The target is the Phage-Barnase-EndoU-ColicinE5/D-RelE like nuclease 3 domain-containing protein from Desulfoscipio geothermicus.

Target sequence: MATSETISINGHSVDVLMEARRYPGTIFKWGYWKFSDEPDNCYRSLGDPYSGRGAAKQIRHDVERQVRQTLHNPTLFARKSLIGAIVQYEGSKYMVKALDSMYLVMAVDINNGSIKSLPVSKLHVALQEKLLK

Starting minibinder sequence: MTKEELNRVIEEAIREMEELAERAEPEARRKLKRFVRRFRRLAEEDAVRNVEEMRRVARRMGEELAFVGVLDSLELQRFFDIAEGVLILIERAR

Computed backbone of the complex, before any changes:
Amino acid sequence: MATSETISINGHSVDVLMEARRYPGTIFKWGYWKFSDEPDNCYRSLGDPYSGRGAAKQIRHDVERQVRQTLHNPTLFARKSLIGAIVQYEGSKYMVKALDSMYLVMAVDINNGSIKSLPVSKLHVALQEKLLK
Amino acid sequence: MTKEELNRVIEEAIREMEELAERAEPEARRKLKRFVRRFRRLAEEDAVRNVEEMRRVARRMGEELAFVGVLDSLELQRFFDIAEGVLILIERAR
Repeated sequence: MATSETISINGHSVDVLMEARRYPGTIFKWGYWKFSDEPDNCYRSLGDPYSGRGAAKQIRHDVERQVRQTLHNPTLFARKSLIGAIVQYEGSKYMVKALDSMYLVMAVDINNGSIKSLPVSKLHVALQEKLLK
Repeated sequence: MTKEELNRVIEEAIREMEELAERAEPEARRKLKRFVRRFRRLAEEDAVRNVEEMRRVARRMGEELAFVGVLDSLELQRFFDIAEGVLILIERAR
């Protein structure tokens, strides 16, 4: 069974999705979240399931913690919004085409078409200015 | 949980994982189906004895999908969350 709710955390609208799965003798609940203005493919899993009374409350608590961590690290905040952005890395400009991982993007050099995996944490000021807005 | 209940949970999870894998992008689909086959084989042999290897297989597949640039989707996250839930239940049955 899945439920969805929208909550406000530090002035940001956040969608929280909870999915319960019943097993003999236990109910596991998984939590997922995204900022409300992000596409539905941007949900982040909290990982391990929660069980017992208060699982929903614990999910909300951990969503709040992850949202605050993400807001304090703008690169993580805008990770899925990077697709289509023009970024500068080591003197060259790239268009981000996809996310390779939490820490890497696949990008194409706009001048010569070379494809590279770029570390998100080292992308240039123009990207950081976009993320901080 | 009885051994029979655990085996039913595992089989149901594997079927759901197969359904999720069929909806994935072609490159991810092939890898996810290979993972499900390995996961099923280890579980059918002896899920309790093999739980650590099954956990390693799941971790390795997650790393492979991240490396090839497959976008994180809710369906892909659900796939690995189902696998994790089953692994927890197997560990509790030891």

All structures and outcomes described here are computed predictions, not experimental measurements.

The first design carries Asp81→Asn/Gly85→Ala in binder helix 4. Asp81 packs against target Trp30 and Tyr32 and hydrogen-bonds to the latter, while Gly85 grazes target Phe28 and Trp30. The result is a predicted tighter binder and becomes the incumbent. In a shifted pose, Asn81 hydrogen-bonds to both target residues and Ala85 meets target Tyr23, Phe28 and Trp30, although binder Gln77 loses its hydrogen bonds to the target backbone. A neutral amide and an added methyl plausibly suit this aromatic surface, but neither is tested alone.

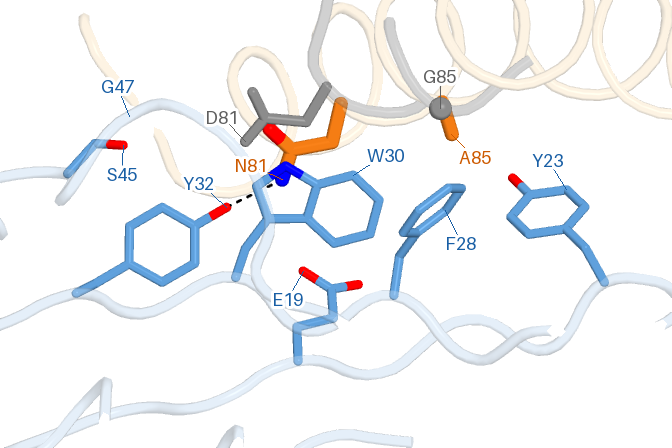
Asp81→Asn/Gly85→Ala near target Tyr23, Phe28, Trp30 and Tyr32, with old side chains gray, new ones orange and target residues blue. The close-ups each come from a single predicted structure, whose polar contacts are dashed; a bond that most other predictions lack is treated as absent in the text.

In Phe67→Leu/Arg78→Lys, Phe67 of helix 3 brushes target Met106, and Arg78 of helix 4 forms a salt bridge with target Glu19. The pair leaves the predicted interaction about the same and is not kept. The pose shifts and Lys78 only skims target Glu19 and Arg21, suggesting that the bridge is dispensable here.

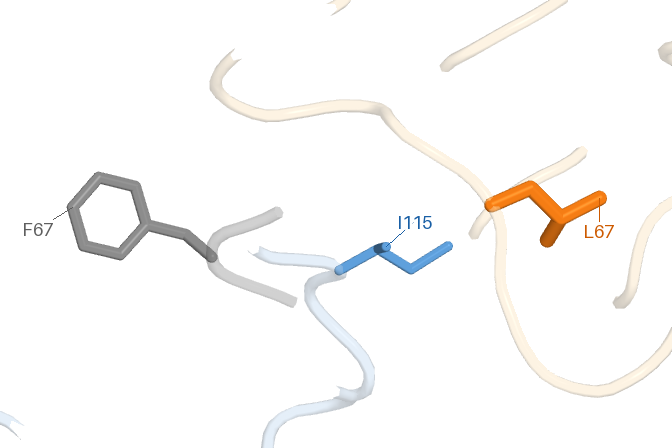
Phe67→Leu beside target Ile115.

Leu74→Thr/Leu89→Ala replaces two helix 4 leucines, the first resting on target Leu17 and Tyr32, the second on target Tyr23 and Phe28. According to the model, this likely diminishes binding greatly. No reliable pose emerges, but both mutations remove hydrophobic bulk that may anchor the helix.

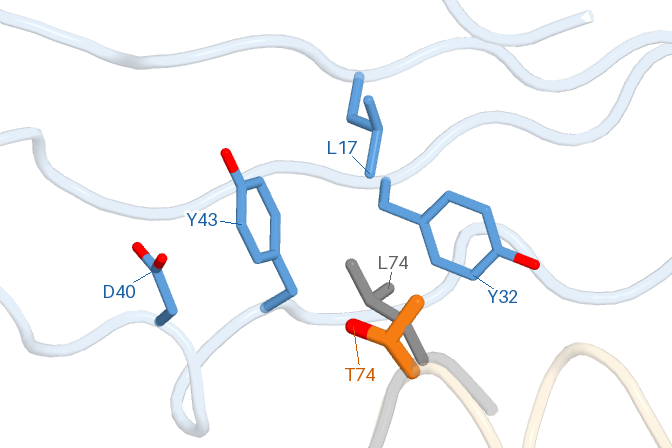
Leu74→Thr overlaid on the earlier pose, near target Leu17, Tyr32 and Tyr43.

Ile82→Glu alters a helix 4 residue lying against target Arg21. Predicted binding goes down, and the binder cannot be placed with confidence. Although glutamate could in principle pair with arginine, this site seems to prefer nonpolar packing.

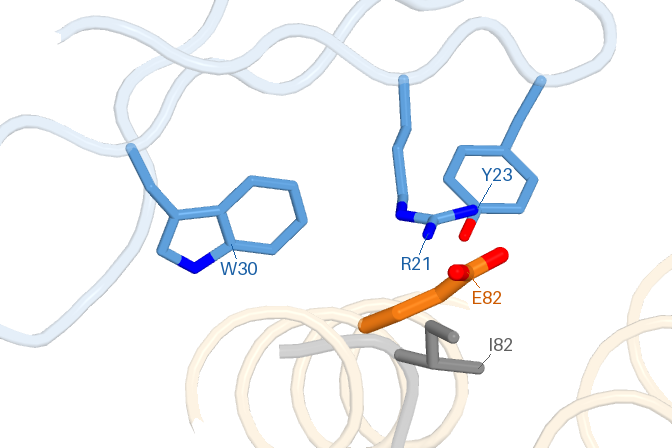
Ile82→Glu overlaid on the earlier pose, near target Arg21, Tyr23 and Trp30.

In Phe35→Leu/Phe67→Leu, Phe35 of helix 2 has no stable target contact and Phe67 lightly touches target Met106. The binder's modelled hold is essentially unchanged, so the incumbent stays. Neither leucine engages the target consistently, as expected of positions outside the interface core.

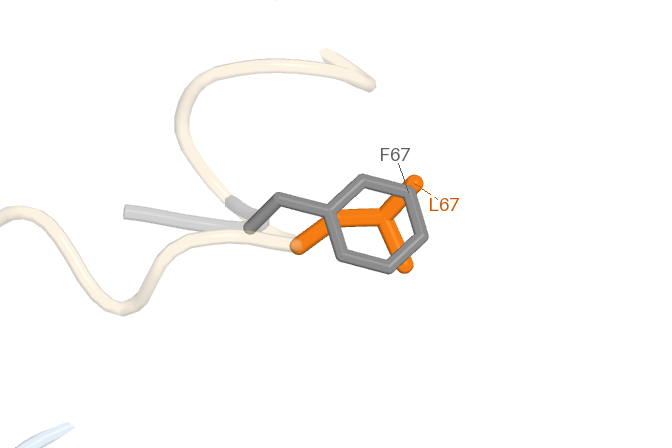
Phe67→Leu, with no target residue near enough to draw.

Glu5→Gln/Leu89→Gln changes Glu5 of helix 1, which grazes target Pro24, and the leucine on target Tyr23 and Phe28. In predicted binding, this is a step backward. The pose is uncertain; a polar amide may suit the aromatic patch poorly, though position 5 could also contribute.

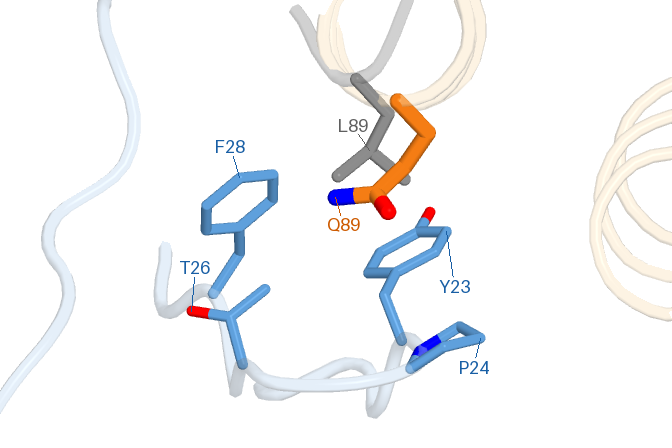
Leu89→Gln near target Tyr23, Pro24, Thr26 and Phe28.

Asn81→Ser/Leu89→Lys replaces the hydrogen-bond partner of target Trp30 and Tyr32, along with the leucine covering target Tyr23 and Phe28. The resulting design is a far looser binder in the prediction, with no dependable pose. Serine may be too short to keep those bonds, and lysine would put charge on a hydrophobic patch.

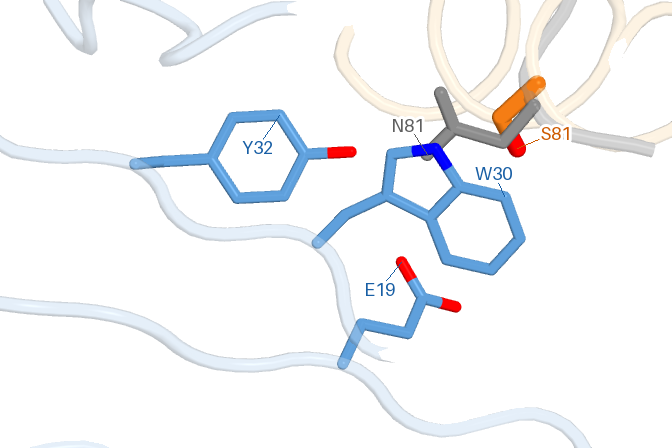
Asn81→Ser overlaid on the earlier pose, near target Glu19, Trp30 and Tyr32.

Arg60→Gln/Phe67→Tyr lies in helix 3, where Arg60 has no lasting target contact and Phe67 skims target Met106. It leaves the computed interaction much as it was and is not adopted. Gln60 stays free and Tyr67 only brushes target Met106 and Ile115, probably too lightly to matter.

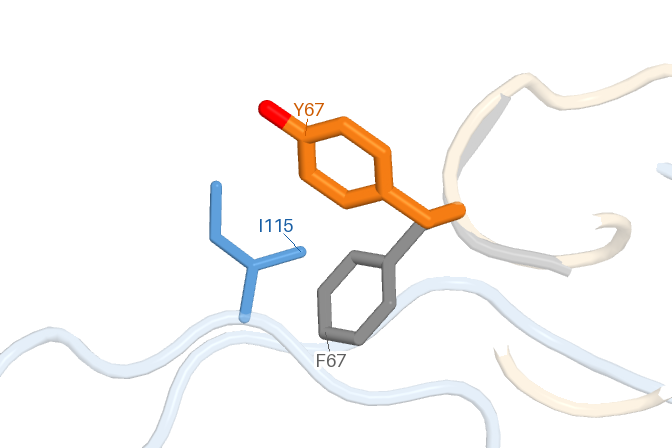
Phe67→Tyr beside target Ile115.

Gln77→Lys changes a helix 4 residue packed against target Tyr32. The model indicates that it likely enhances binding, and this design becomes the incumbent. Lys77 reaches target Leu17 as well as Tyr32. As the pose shifts, binder Leu74 trades target Tyr32 for Ala2, and binder Glu84 settles against target Trp30. Lysine's longer aliphatic stem may provide better packing.

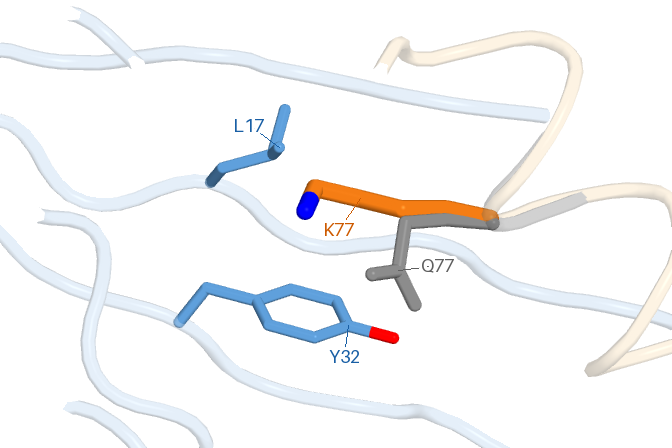
Gln77→Lys with target Leu17 and Tyr32.

Glu63→Tyr/Phe67→Asp is in helix 3, where Glu63 grazes target Ile115 and Phe67 now rests on target Val108, Gly113 and Ile115. Predicted binding stays roughly level, and the incumbent stands. Neither new residue keeps a steady contact, so the contacts do not explain why the lost packing is tolerated.

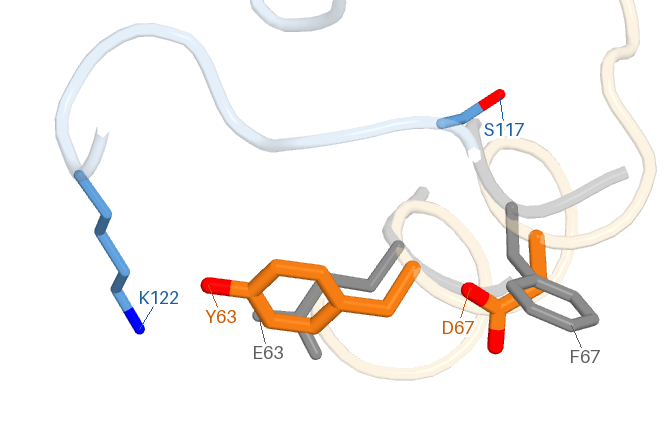
Glu63→Tyr/Phe67→Asp near target Ser117 and Lys122.

In Glu64→Phe/Leu89→Ile, Glu64 of helix 3 brushes target Ile115, while Leu89 sits on target Tyr23 and Phe28. The modelled hold loosens. Phe64 finds no stable partner and Ile89 keeps both aromatic contacts, but the pose moves, parting binder Phe67 from target Ile115 and binder Lys77 from target Leu17. Isoleucine's different branching may reseat the helix, although Phe64 could also be responsible.

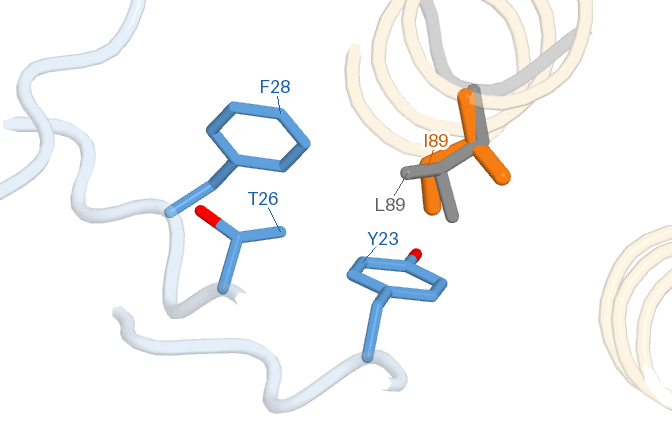
Leu89→Ile near target Tyr23, Thr26 and Phe28.

In Glu84→Gly/Ala85→Val, Glu84 packs against and hydrogen-bonds to target Trp30 near the like-charged target Asp48, and Ala85 nestles among target Tyr23, Phe28 and Trp30. For predicted binding, this is a large step backward. Gly84 loses contact, while Val85 meets the same rings in a shifted pose. Glycine may destabilize helix 4, and valine may crowd the site.

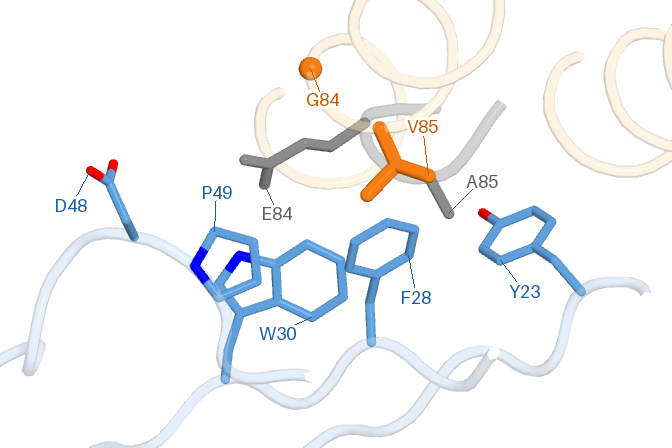
Glu84→Gly/Ala85→Val near target Tyr23, Phe28, Trp30 and Asp48.

Leu74→Pro/Glu84→Tyr replaces the leucine now on target Ala2 and the glutamate bonded to target Trp30. The design is predicted to be a much looser binder. Pro74 disengages, Tyr84 merely grazes target Asp48 and Pro49, and the pose shifts so that target Glu19 pairs with binder Lys77 instead of Arg78. Proline may distort helix 4, compounding the lost tryptophan contact.

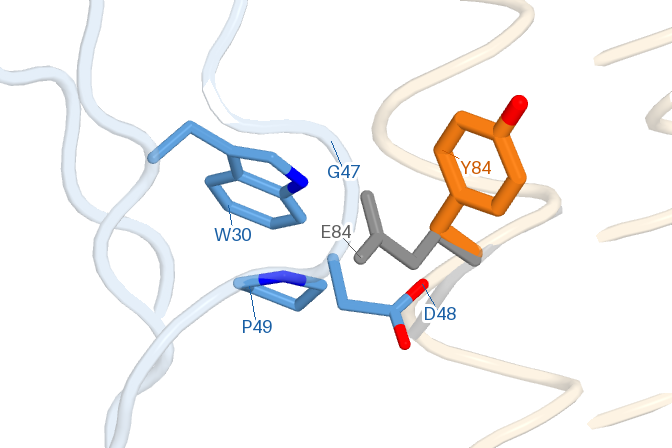
Glu84→Tyr near target Trp30, Asp48 and Pro49.

Glu63→Tyr alone changes a residue just touching target Ile115. It has little effect on the predicted interaction and is not retained. Tyr63 lies against target Ser117 while binder Glu84 loses its packing with target Trp30, possibly an even exchange.

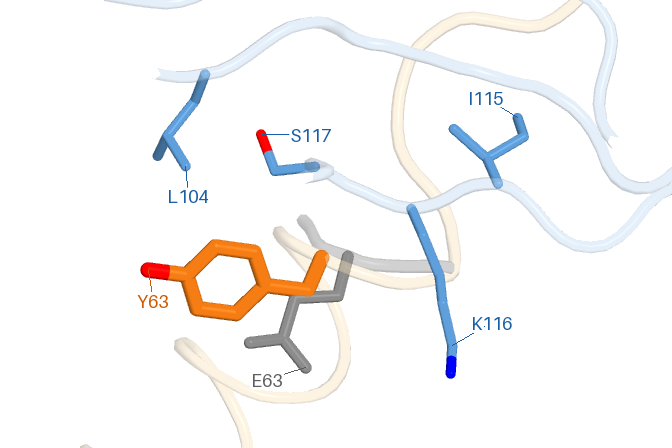
Glu63→Tyr near target Ile115, Lys116 and Ser117.

Phe67→Asp alone replaces the ring on target Val108, Gly113 and Ile115. By the model's account, it likely diminishes binding. Asp67 makes no stable contact, the pose shifts, and binder Leu74, Lys77 and Glu84 lose interactions. A carboxylate probably suits this nonpolar patch poorly, though its tolerance alongside Tyr63 remains unexplained.

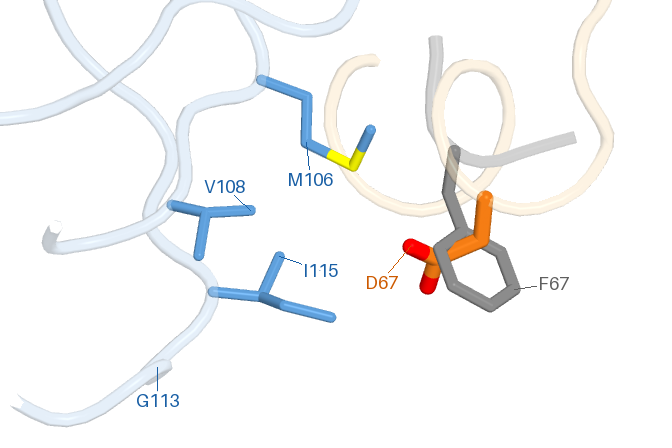
Phe67→Asp near target Met106, Val108, Gly113 and Ile115.

Phe80→His/Glu91→Arg alters two helix 4 residues without steady target contacts. Predicted binding goes up, and both mutations pass into the incumbent. Neither new residue engages the target, and binder Phe67 loses its packing with target Ile115, so the contacts do not account for the gain.

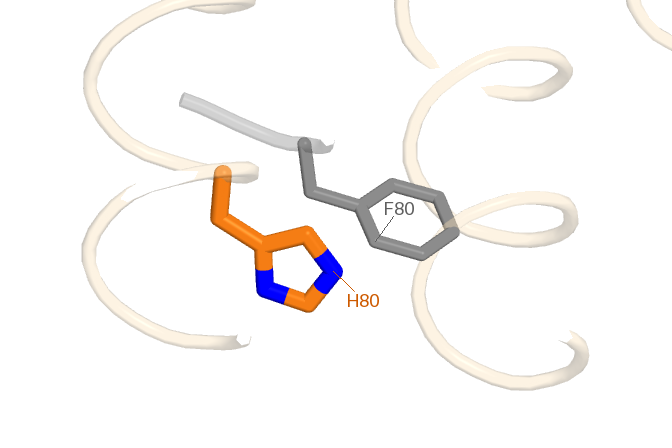
Phe80→His, with no target residue near enough to draw.

In Glu63→Gln/Asn81→Trp, Glu63 skims target Ile115, while Asn81 rests on target Trp30 and hydrogen-bonds to target Tyr32. The computed hold loosens sharply. Gln63 has no lasting contact. Trp81 keeps the hydrogen bond and packs against target Glu19, Trp30 and Tyr32, but binder Arg78 loses its salt bridge. Since losing that bridge is tolerated with Lys78, crowding by the indole seems the likelier cause.

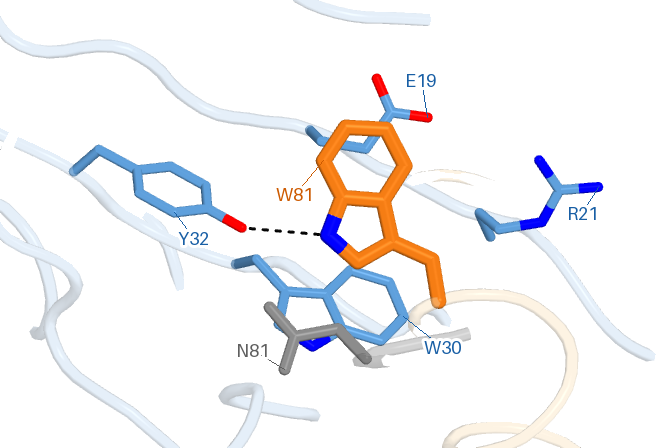
Asn81→Trp near target Glu19, Arg21, Trp30 and Tyr32.

In Ala66→Phe/Ala85→Gly, Ala66 of helix 3 grazes target Ile115, and Ala85 contacts target Tyr23, Phe28 and Trp30. In predicted binding, the design improves on the incumbent and replaces it. Binder Phe66 and Glu63 pack against target Ile115, while Gly85 retains only glancing contacts. Binder Ser73 gains target Met106, and binder Lys77 moves from target Tyr32 to Tyr43. The added packing may outweigh the lost methyl, though neither mutation is isolated.

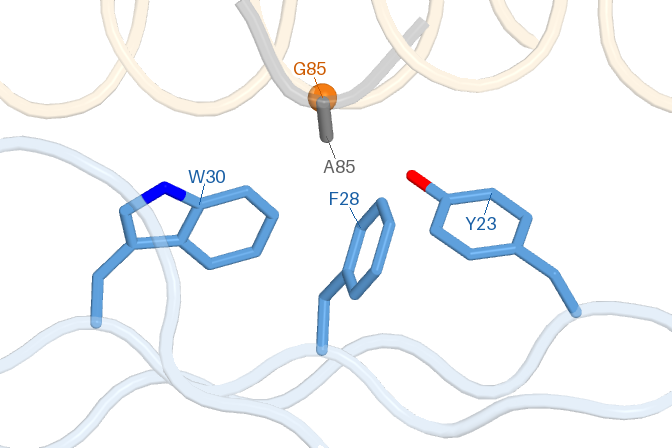
Ala85→Gly near target Tyr23, Phe28 and Trp30.

This design is the best overall, with a confidently modelled interface and far better predicted binding than the start. It carries Ala66→Phe/Gln77→Lys/Phe80→His/Asp81→Asn/Glu91→Arg, position 85 having returned to glycine.

Final sequence: MTKEELNRVIEEAIREMEELAERAEPEARRKLKRFVRRFRRLAEEDAVRNVEEMRRVARRMGEELFFVGVLDSLELKRFHNIAEGVLILIRRAR

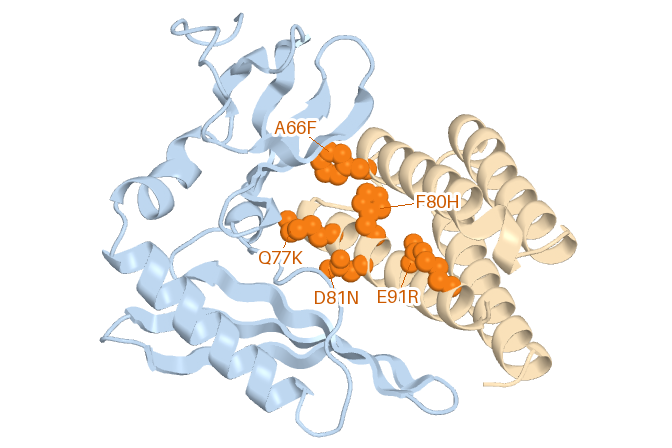
The final complex, with the target pale blue, the binder pale orange and side chains differing from the start as orange spheres.

The predictions favor a binder that lays helix 4 across the target's aromatic-rich strands. At its center, they favor a compact, neutral Asn81 hydrogen-bonding to target Trp30, Tyr32 and Ser45, and glycine or alanine at 85. Hydrophobic side chains surround these: Leu74 on target Leu17, Tyr32 and Tyr43, Ile82 on target Arg21 and Trp30, and Ile88 and Leu89 around target Phe28. Lysine is preferred to glutamine at 77 and ultimately hydrogen-bonds to the backbone of target Leu99. At the margins, binder Phe66 covers target Ile115, helix 1 covers target Pro24, and binder Glu16 and Arg78 pair with target Arg21 and Glu19, respectively. Binder His80 and Arg91 are favored together without steady contact.

The predictions disfavor glutamate at binder position 82 and aspartate alone at 67. On the less direct evidence of paired mutations, they also disfavor replacing Leu74, Glu84 or Leu89, placing serine or tryptophan at 81, and enlarging position 85 to valine.